# What a LysR-family regulator asks of a nanobody

The target is a LysR family transcriptional regulator from Enterobacterales, possibly only one domain of it.

Target sequence: MISGFKKIDAFVAVVESGSFEGASIRLNVTASAVSLRVRSLEIELGFKLITRKRPCELTAAGASIYRHALQLQEIKTNMQKALAPFLVTPDKGA

Starting nanobody: DVQLQESGGGLVQAGGSLRLSCAASGSSIFELVSGWWRQAPGKEREFVARILNSSTESLADSVKGRFTISIDSAENTLALQMNRLKPEDTAVYYCFAVGDGSYWGQGTQVTVSS

Computed backbone of the complex, before any changes:
């Protein structure tokens, strides 16, 4: 069972930046944190999802779940969007 | 088994536009995560853009506002509209698609002269 969206976000960021360093910049976390999140997801699912090449590439298992990972991100975004009329966002200078 | 063929590359002056196309066969491109990576000489491949279901897209920060990605489901093609091109956009552009596996085209050269 996938235990959080942060692991999905890390997986997608590595795939779409080609490196753990690029993903860390995109997510504004350390490269070590990205690596741990991806590894945790791989342990939870029981498969390696990304090669450690340059650029990082999808494994067969990684390819199989990439579409689903993107769909999970979209569901999260839609939930946040649905709640926007009910929220005040004082922290972001809105 | 998915096969991808790029077209539309070429030489263009800075500030110009090009439209890349990628024809897919063997599967519906609408059902795949598809997009573009690029590689300049001596550099690693760089993510450019991807799209899923004609509506779920992501573009690299370096091309946001200048490039648009789209799918034509009827023609089973992926397109990248590239506007306000810069010399830094010079690269071989590869179409990719991800379904049960990862599939790549052979690449098309885009050269932006100043």
């Amino acid at each position: 069972m996938i235990s959080g969206f942060k692991k999905i976000d890390a997986f997608v960021a590595v795939v779409e930046s080609g490196s753990f360093e690029g993903a860390s910049i995109r997510l504004n976390v350390t490269a070590s944190a990205v690596s741990l999140r991806v590894r945790s997801l791989e342990i939870e699912l029981g498969f390696k999802l990304i090669t450690r090449k340059r650029p990082c590439e999808l494994t067969a298992a990684g390819a199989s779940i990439y579409r689903h990972a993107l769909q999970l991100q979209e569901i999260k975004t839609n939930m946040q969007k649905a709640l926007a009329p009910f929220l005040v966002t004082p922290d972001k200078g809105a | 088994d998915v096969q991808l063929q790029e077209s539309g590359g070429g030489l263009v002056q800075a500030g110009g536009s090009l439209r890349l196309s990628c024809a897919a066969s063997g599967s519906s491109i609408f059902e795949l995560v598809s997009g573009w990576w690029r590689q300049a000489p001596g550099k690693e491949r760089e993510f450019v853009a991807r799209i899923l279901n004609s509506s779920t897209e992501s573009l690299a920060d370096s091309v946001k506002g200048r490039f648009t990605i789209s799918i034509d489901s009827a023609e089973n093609t992926l397109a990248l509209q590239m506007n306000r091109l810069k010399p830094e956009d010079t690269a071989v552009y590869y179409c990719f698609a991800v379904g049960d596996g990862s599939y790549w085209g052979q690449g098309t050269q885009v050269t932006v002269s100043s």

Every structure and every outcome here comes from a structure prediction model; no binding has been measured in an assay. Residues are numbered sequentially along each chain as shown.

## CDR2 and the tip of CDR3

If we introduced R50W/T56R/G101V into the starting nanobody, should we expect the binder to improve?

Prediction: No, expect a steep decline. In the starting design, R50 in CDR2 lies against the target's E16 and L70 and forms a salt bridge with E16. T56, also in CDR2, only grazes the target's E74, and G101 in CDR3 only grazes A63. With the mutations in place, the model finds no placement it trusts, so there are no new contacts to read. A likely contributor is the lost charge pair, since tryptophan cannot answer E16's negative charge, but the three mutations were not separated.

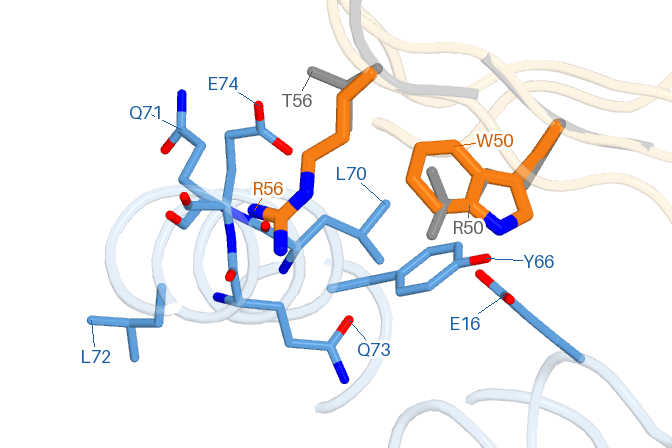
R50W and T56R (new side chains orange, old ones gray) laid onto the earlier design's pose, near the target's E16, L70 and E74 (blue). Each close-up shows one of several predicted models, with close polar atoms joined by dashes; the description keeps to bonds found in a majority of the models.

What happens to binding if we go with G101A/S102T, both in CDR3?

Prediction: It improves. Both mutations carry forward into the new incumbent. The contacts do not explain why. A101 touches the target's A63 as lightly as G101 did, while T102 keeps a light touch on L58 and loses the one S102 had on A63. Elsewhere, the binder's framework residue W37 even stops packing against the target's G18.

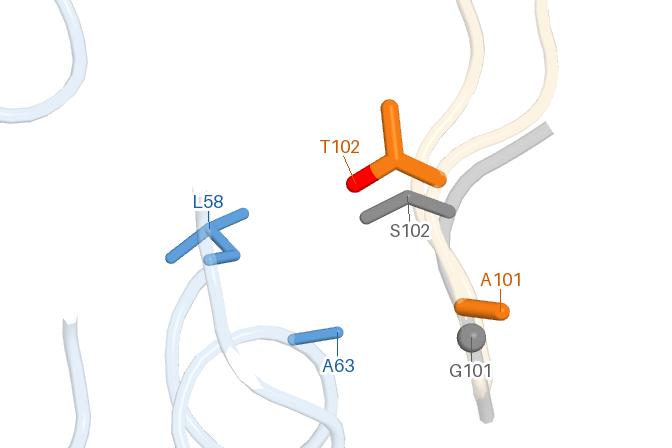
G101A and S102T beside the target's L58 and A63.

For binding to the target, is the V33I/R50Y variant an upgrade or a downgrade?

Prediction: A downgrade, and a large one. In the incumbent, V33 in CDR1 nestles against the target's Y66, R67 and L70, while R50 holds its salt bridge to E16. The variant leaves the model without a dependable pose. Tyrosine is bulky and can be polar, but it carries no positive charge, so losing the pairing with E16 is again a plausible reason. The part played by V33I cannot be told from this step.

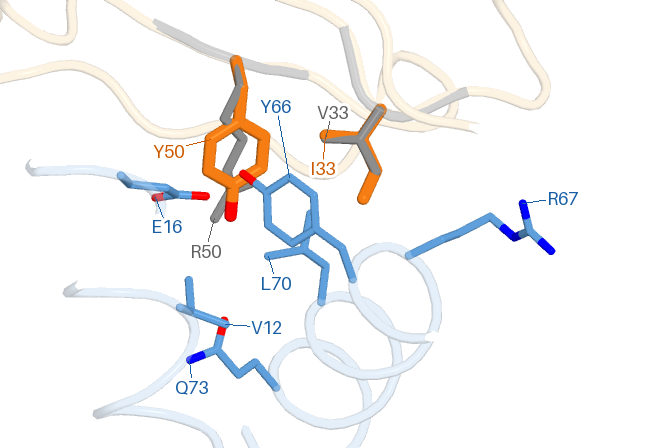
V33I and R50Y laid onto the earlier design's pose, near the target's E16, Y66, R67 and L70.

## Positions 58, 98 and 33

Tell me whether S58Y/V98I affects how the binder binds the target.

Prediction: It seems to: binding weakens. S58 in CDR2 hydrogen-bonds to the target's R26. Y58 keeps that bond and also packs against E16 and R26. In CDR3, I98 rests on the same L58, A63 and Y66 as V98 did. The binder's E44 even gains packing and a salt bridge with the target's R54. On contacts alone this should look better, so they do not account for the predicted loss. The incumbent stays.

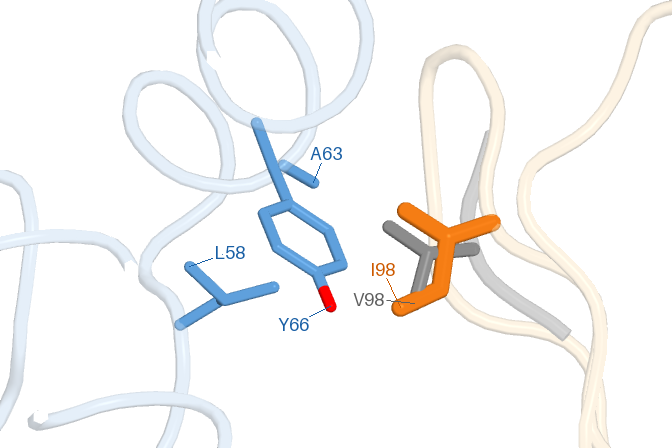
V98I against the target's L58, A63 and Y66.

Does R50S/V98T weaken or strengthen binding to the target?

Prediction: Weakens, by a wide margin. The incumbent's R50 pairs with the target's E16 and packs on L70, while V98 sits on the greasy patch of L58, A63 and Y66. Serine is short and uncharged, and threonine is more polar than valine. The model no longer offers a believable pose, perhaps because both anchor points are weakened at once, though neither mutation was tried alone.

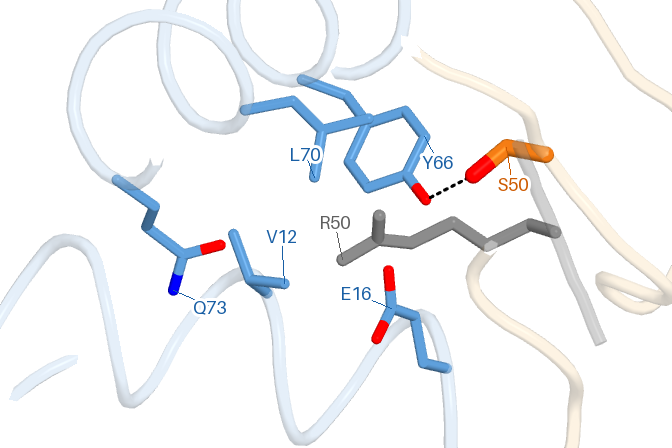
R50S near the target's E16, Y66 and L70.

If we introduced V33I/D100N, should we expect the binder to improve?

Prediction: No, expect a decline. This time the pose holds. I33 covers the same target residues as V33, namely Y66, R67 and L70, and N100 in CDR3 brushes A60 and A63 just as D100 did. The binder's E44 also picks up a salt bridge with the target's R54. Nothing in these contacts explains the drop, and the incumbent is unchanged.

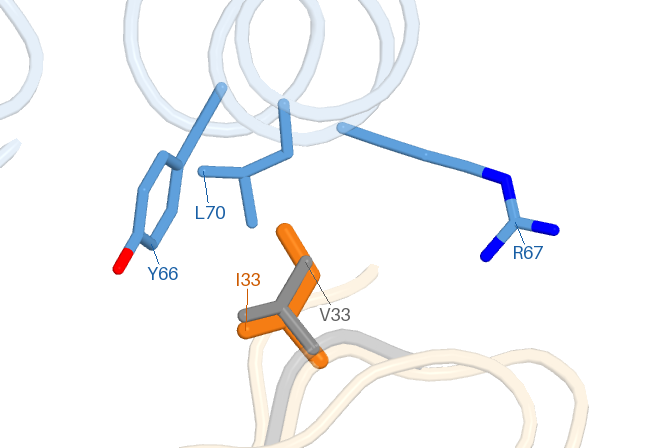
V33I against the target's Y66, R67 and L70.

What happens to binding if we go with V33E/G99A/D100I?

Prediction: Binding gets much weaker. V33 is a small greasy side chain facing the target's Y66, R67 and L70, while G99 and D100 in CDR3 make only glancing contact around A60, A63 and S64. The variant yields no pose worth trusting. Glutamate could in principle attract R67, but it also brings a charge up against L70 and the ring of Y66, which may be the greater cost. The CDR3 mutations could share the blame.

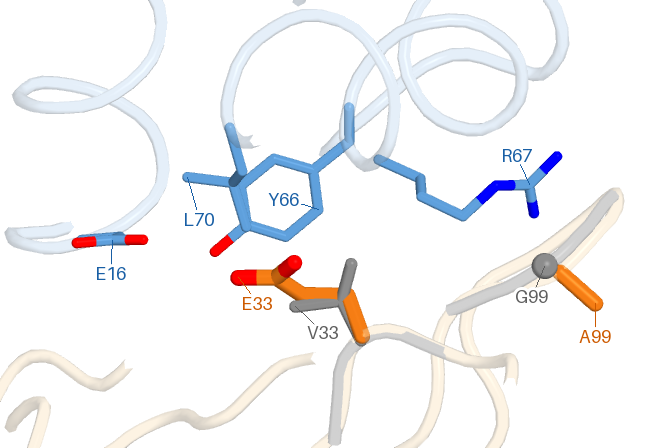
V33E and G99A laid onto the earlier design's pose, near the target's E16, Y66, R67 and L70.

## CDR2 and CDR3 in combination

For binding to the target, is the L52A/D100G/T102S variant an upgrade or a downgrade?

Prediction: A downgrade, again a large one. L52 in CDR2 packs on the target's R67 and L70 in the incumbent; D100 and T102 touch their neighbors only lightly. The model cannot settle the variant on the target. Alanine is greasy too, but much smaller, so lost packing at position 52 is a reasonable suspect rather than a proven one.

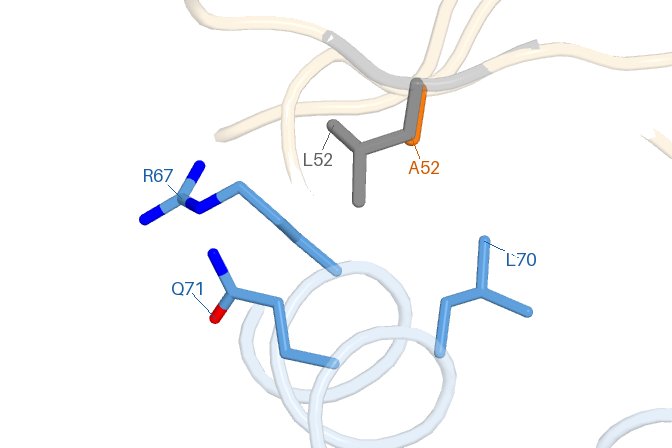
L52A laid onto the earlier design's pose, near the target's R67, L70 and Q71.

Tell me whether S58N/V98F/G99N affects how the binder binds the target.

Prediction: It seems to: binding weakens severely. The incumbent has S58 hydrogen-bonded to the target's R26, V98 packed on L58, A63 and Y66, and G99 just reaching A63 and S64. No reliable arrangement survives the change. Phenylalanine is greasy like valine but far larger, so it may not fit the space V98 fills. Asparagine at 58 or 99 could equally be involved.

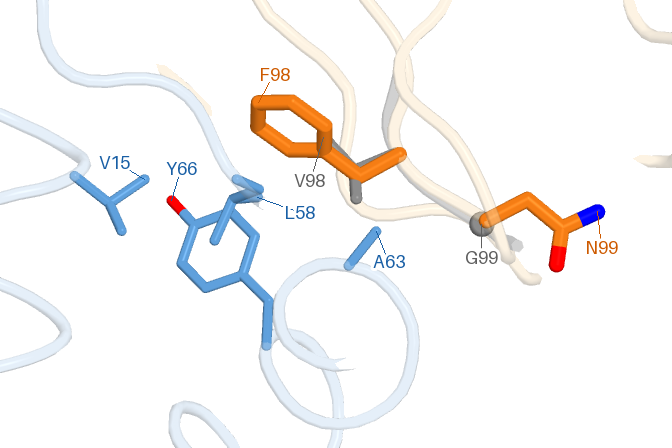
V98F and G99N near the target's L58, A63 and Y66.

Does R50L/V98L/D100E weaken or strengthen binding to the target?

Prediction: Weakens, and heavily. Leucine at position 50 could still offer grease to the target's L70, but it has no charge for E16. V98L keeps the greasy character facing L58, A63 and Y66 while changing its size and shape, and D100E keeps its negative charge. With no credible pose to inspect, the missing charge at position 50 is the simplest inference, not an isolated cause.

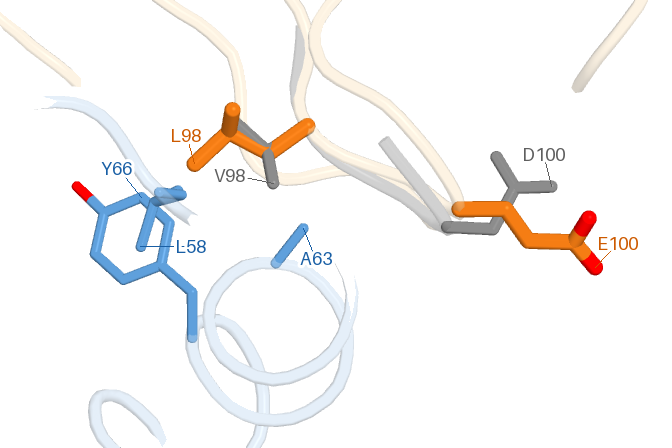
V98L and D100E laid onto the earlier design's pose, near the target's L58, A63 and Y66.

## Position 58 and CDR3

If we introduced S58K/D100S, should we expect the binder to improve?

Prediction: Yes, improvement expected. Both mutations join the incumbent. The result is surprising on paper: K58 gives up the hydrogen bond S58 made to the target's R26 and places one positive charge near another. S100 keeps the light touches on A60 and A63 and adds one on S64, while the binder's W37 now packs on the target's S17. These small gains hardly explain the outcome, and the two mutations remain unseparated.

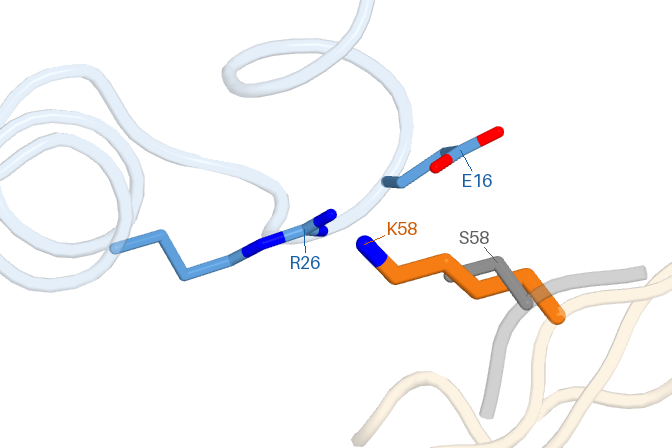
S58K near the target's E16 and R26.

## The rim of CDR2 and position 99

What happens to binding if we go with N53G/G99R?

Prediction: Nothing really; it's roughly unchanged. N53 in CDR2 only skims the target's Q71, and glycine drops that touch. In CDR3, R99 meets A63 and S64 as faintly as G99 did, despite its long charged side chain. W37 loses its packing on S17. Little of substance was at stake at either mutated position, which fits a flat result. The incumbent stays.

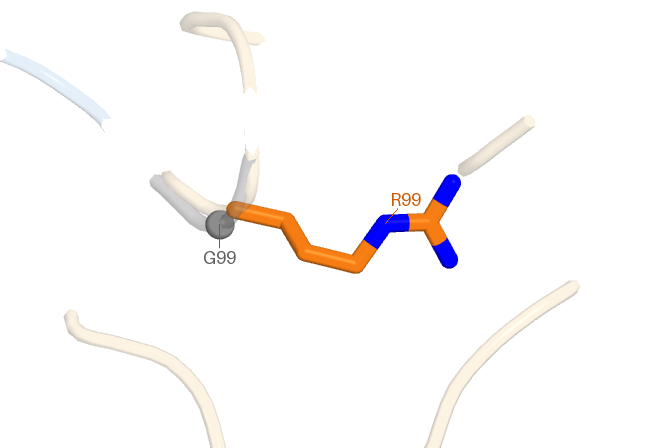
G99R, with no target residue close enough to be drawn.

For binding to the target, is the T56N/E57I/G99R variant an upgrade or a downgrade?

Prediction: Neither; a sideways move. In the incumbent, T56 hydrogen-bonds to the target's E74. N56 keeps that bond, packs on E74 and adds a hydrogen bond to the backbone of L70. Position 57 has no lasting target contact before or after, and R99 again changes little. The contacts do not show why the gains at 56 bring no predicted benefit here.

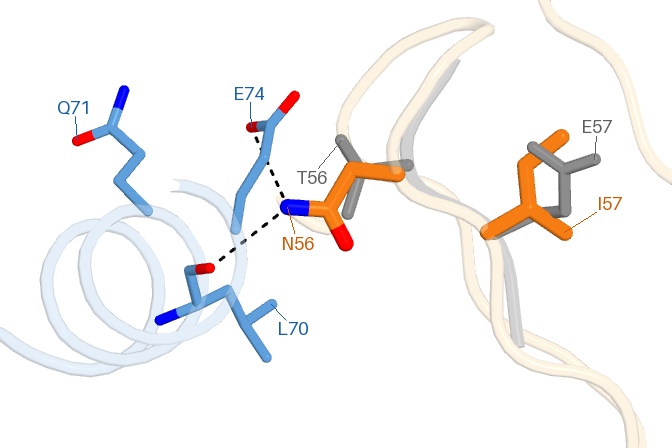
T56N and E57I near the target's L70, Q71 and E74.

Tell me whether S55A/G99R affects how the binder binds the target.

Prediction: It doesn't appear to. S55 in CDR2 merely grazes the target's E74, and A55 lets go of it. R99 stays at the margin, near A63 and S64. Losing so slight a touch would be expected to matter little, and the incumbent is kept.

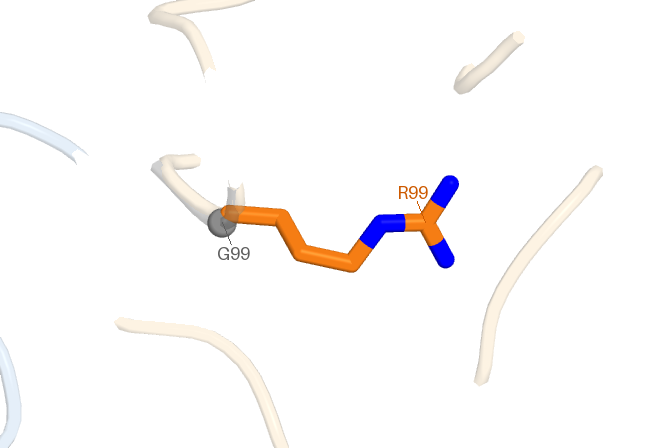
G99R, with no target residue close enough to be drawn.

Does L52K/T102L weaken or strengthen binding to the target?

Prediction: Weakens, drastically. The incumbent's L52 packs on the target's R67, and T102 lightly touches L58 and A63. The model loses its grip on any dependable pose. Lysine swaps a greasy contact for a positive charge beside the positive R67, a likely source of repulsion, although T102L came along with it.

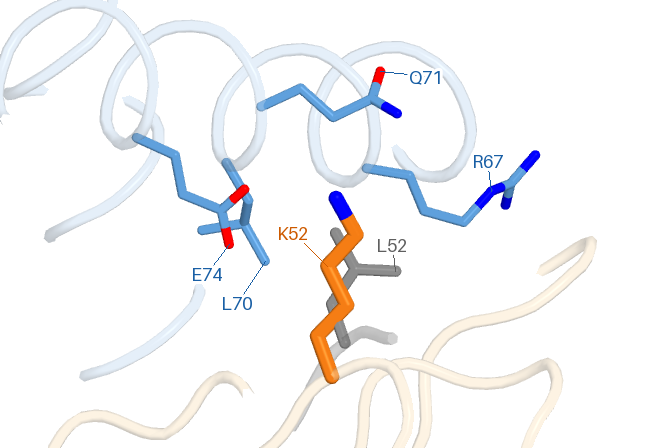
L52K near the target's R67, L70, Q71 and E74.

If we introduced N53G/T56N/G99R, should we expect the binder to improve?

Prediction: Yes, improvement expected. All three mutations are carried forward. N56 bonds to the target's E74 and to the backbone of L70, and packs on E74. G53 gives up its slight touch on Q71, R99 remains peripheral, and W37 loses packing on E16 and S17. N53G/G99R was flat on the same incumbent, so the added gain points to T56N, at least in this company; polar asparagine suits this spot.

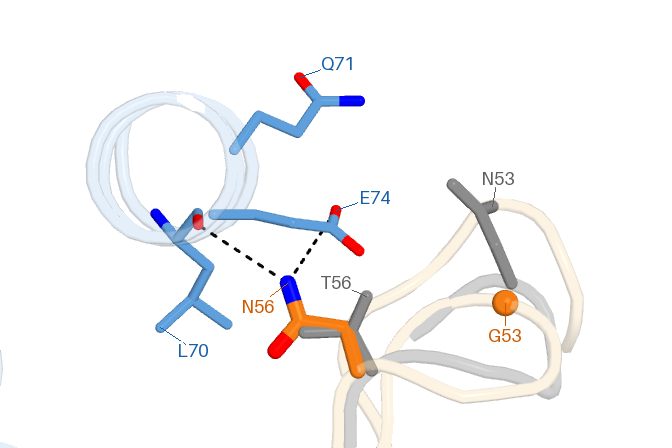
N53G and T56N near the target's L70, Q71 and E74.

This last variant is the overall best, with a confidently predicted interface and a large predicted gain over the start.

Final nanobody: DVQLQESGGGLVQAGGSLRLSCAASGSSIFELVSGWWRQAPGKEREFVARILGSSNEKLADSVKGRFTISIDSAENTLALQMNRLKPEDTAVYYCFAVRSATYWGQGTQVTVSS

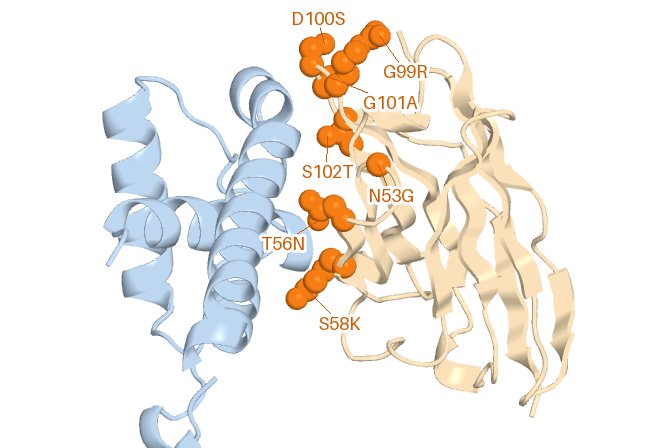
The whole final complex, with the target pale blue, the binder pale orange and the side chains that differ from the start shown as orange spheres.

## What this target wants from a binder

The predictions favor a positive charge at position 50, facing the target's E16. Tryptophan, tyrosine, serine and leucine all accompany large losses there, always with other mutations, so the case for arginine is strong but not isolated.

Around it, they favor greasy side chains of the right size: V33 against Y66, R67 and L70; L52 against R67, L70 and Q71; V98 against L58, A63 and Y66. Every replacement tried at these positions belongs to a losing variant, though each had company. Avoid charge at 33 and 52, and don't assume that a larger or similar greasy residue will do.

At position 56, asparagine is the favored polar choice, reaching E74 and the backbone of L70, though its benefit depends on what accompanies it. The final model also shows E44 paired with the target's R54, F47 packed on E16, and the backbone of E31 bonded to R67.

The rim is more forgiving: G99R passes without harm, and N53G and S55A cost nothing visible alongside it. K58 and S100 arrive together in an improvement the contacts cannot explain, so keep them as a pair rather than as a rule about charge near R26.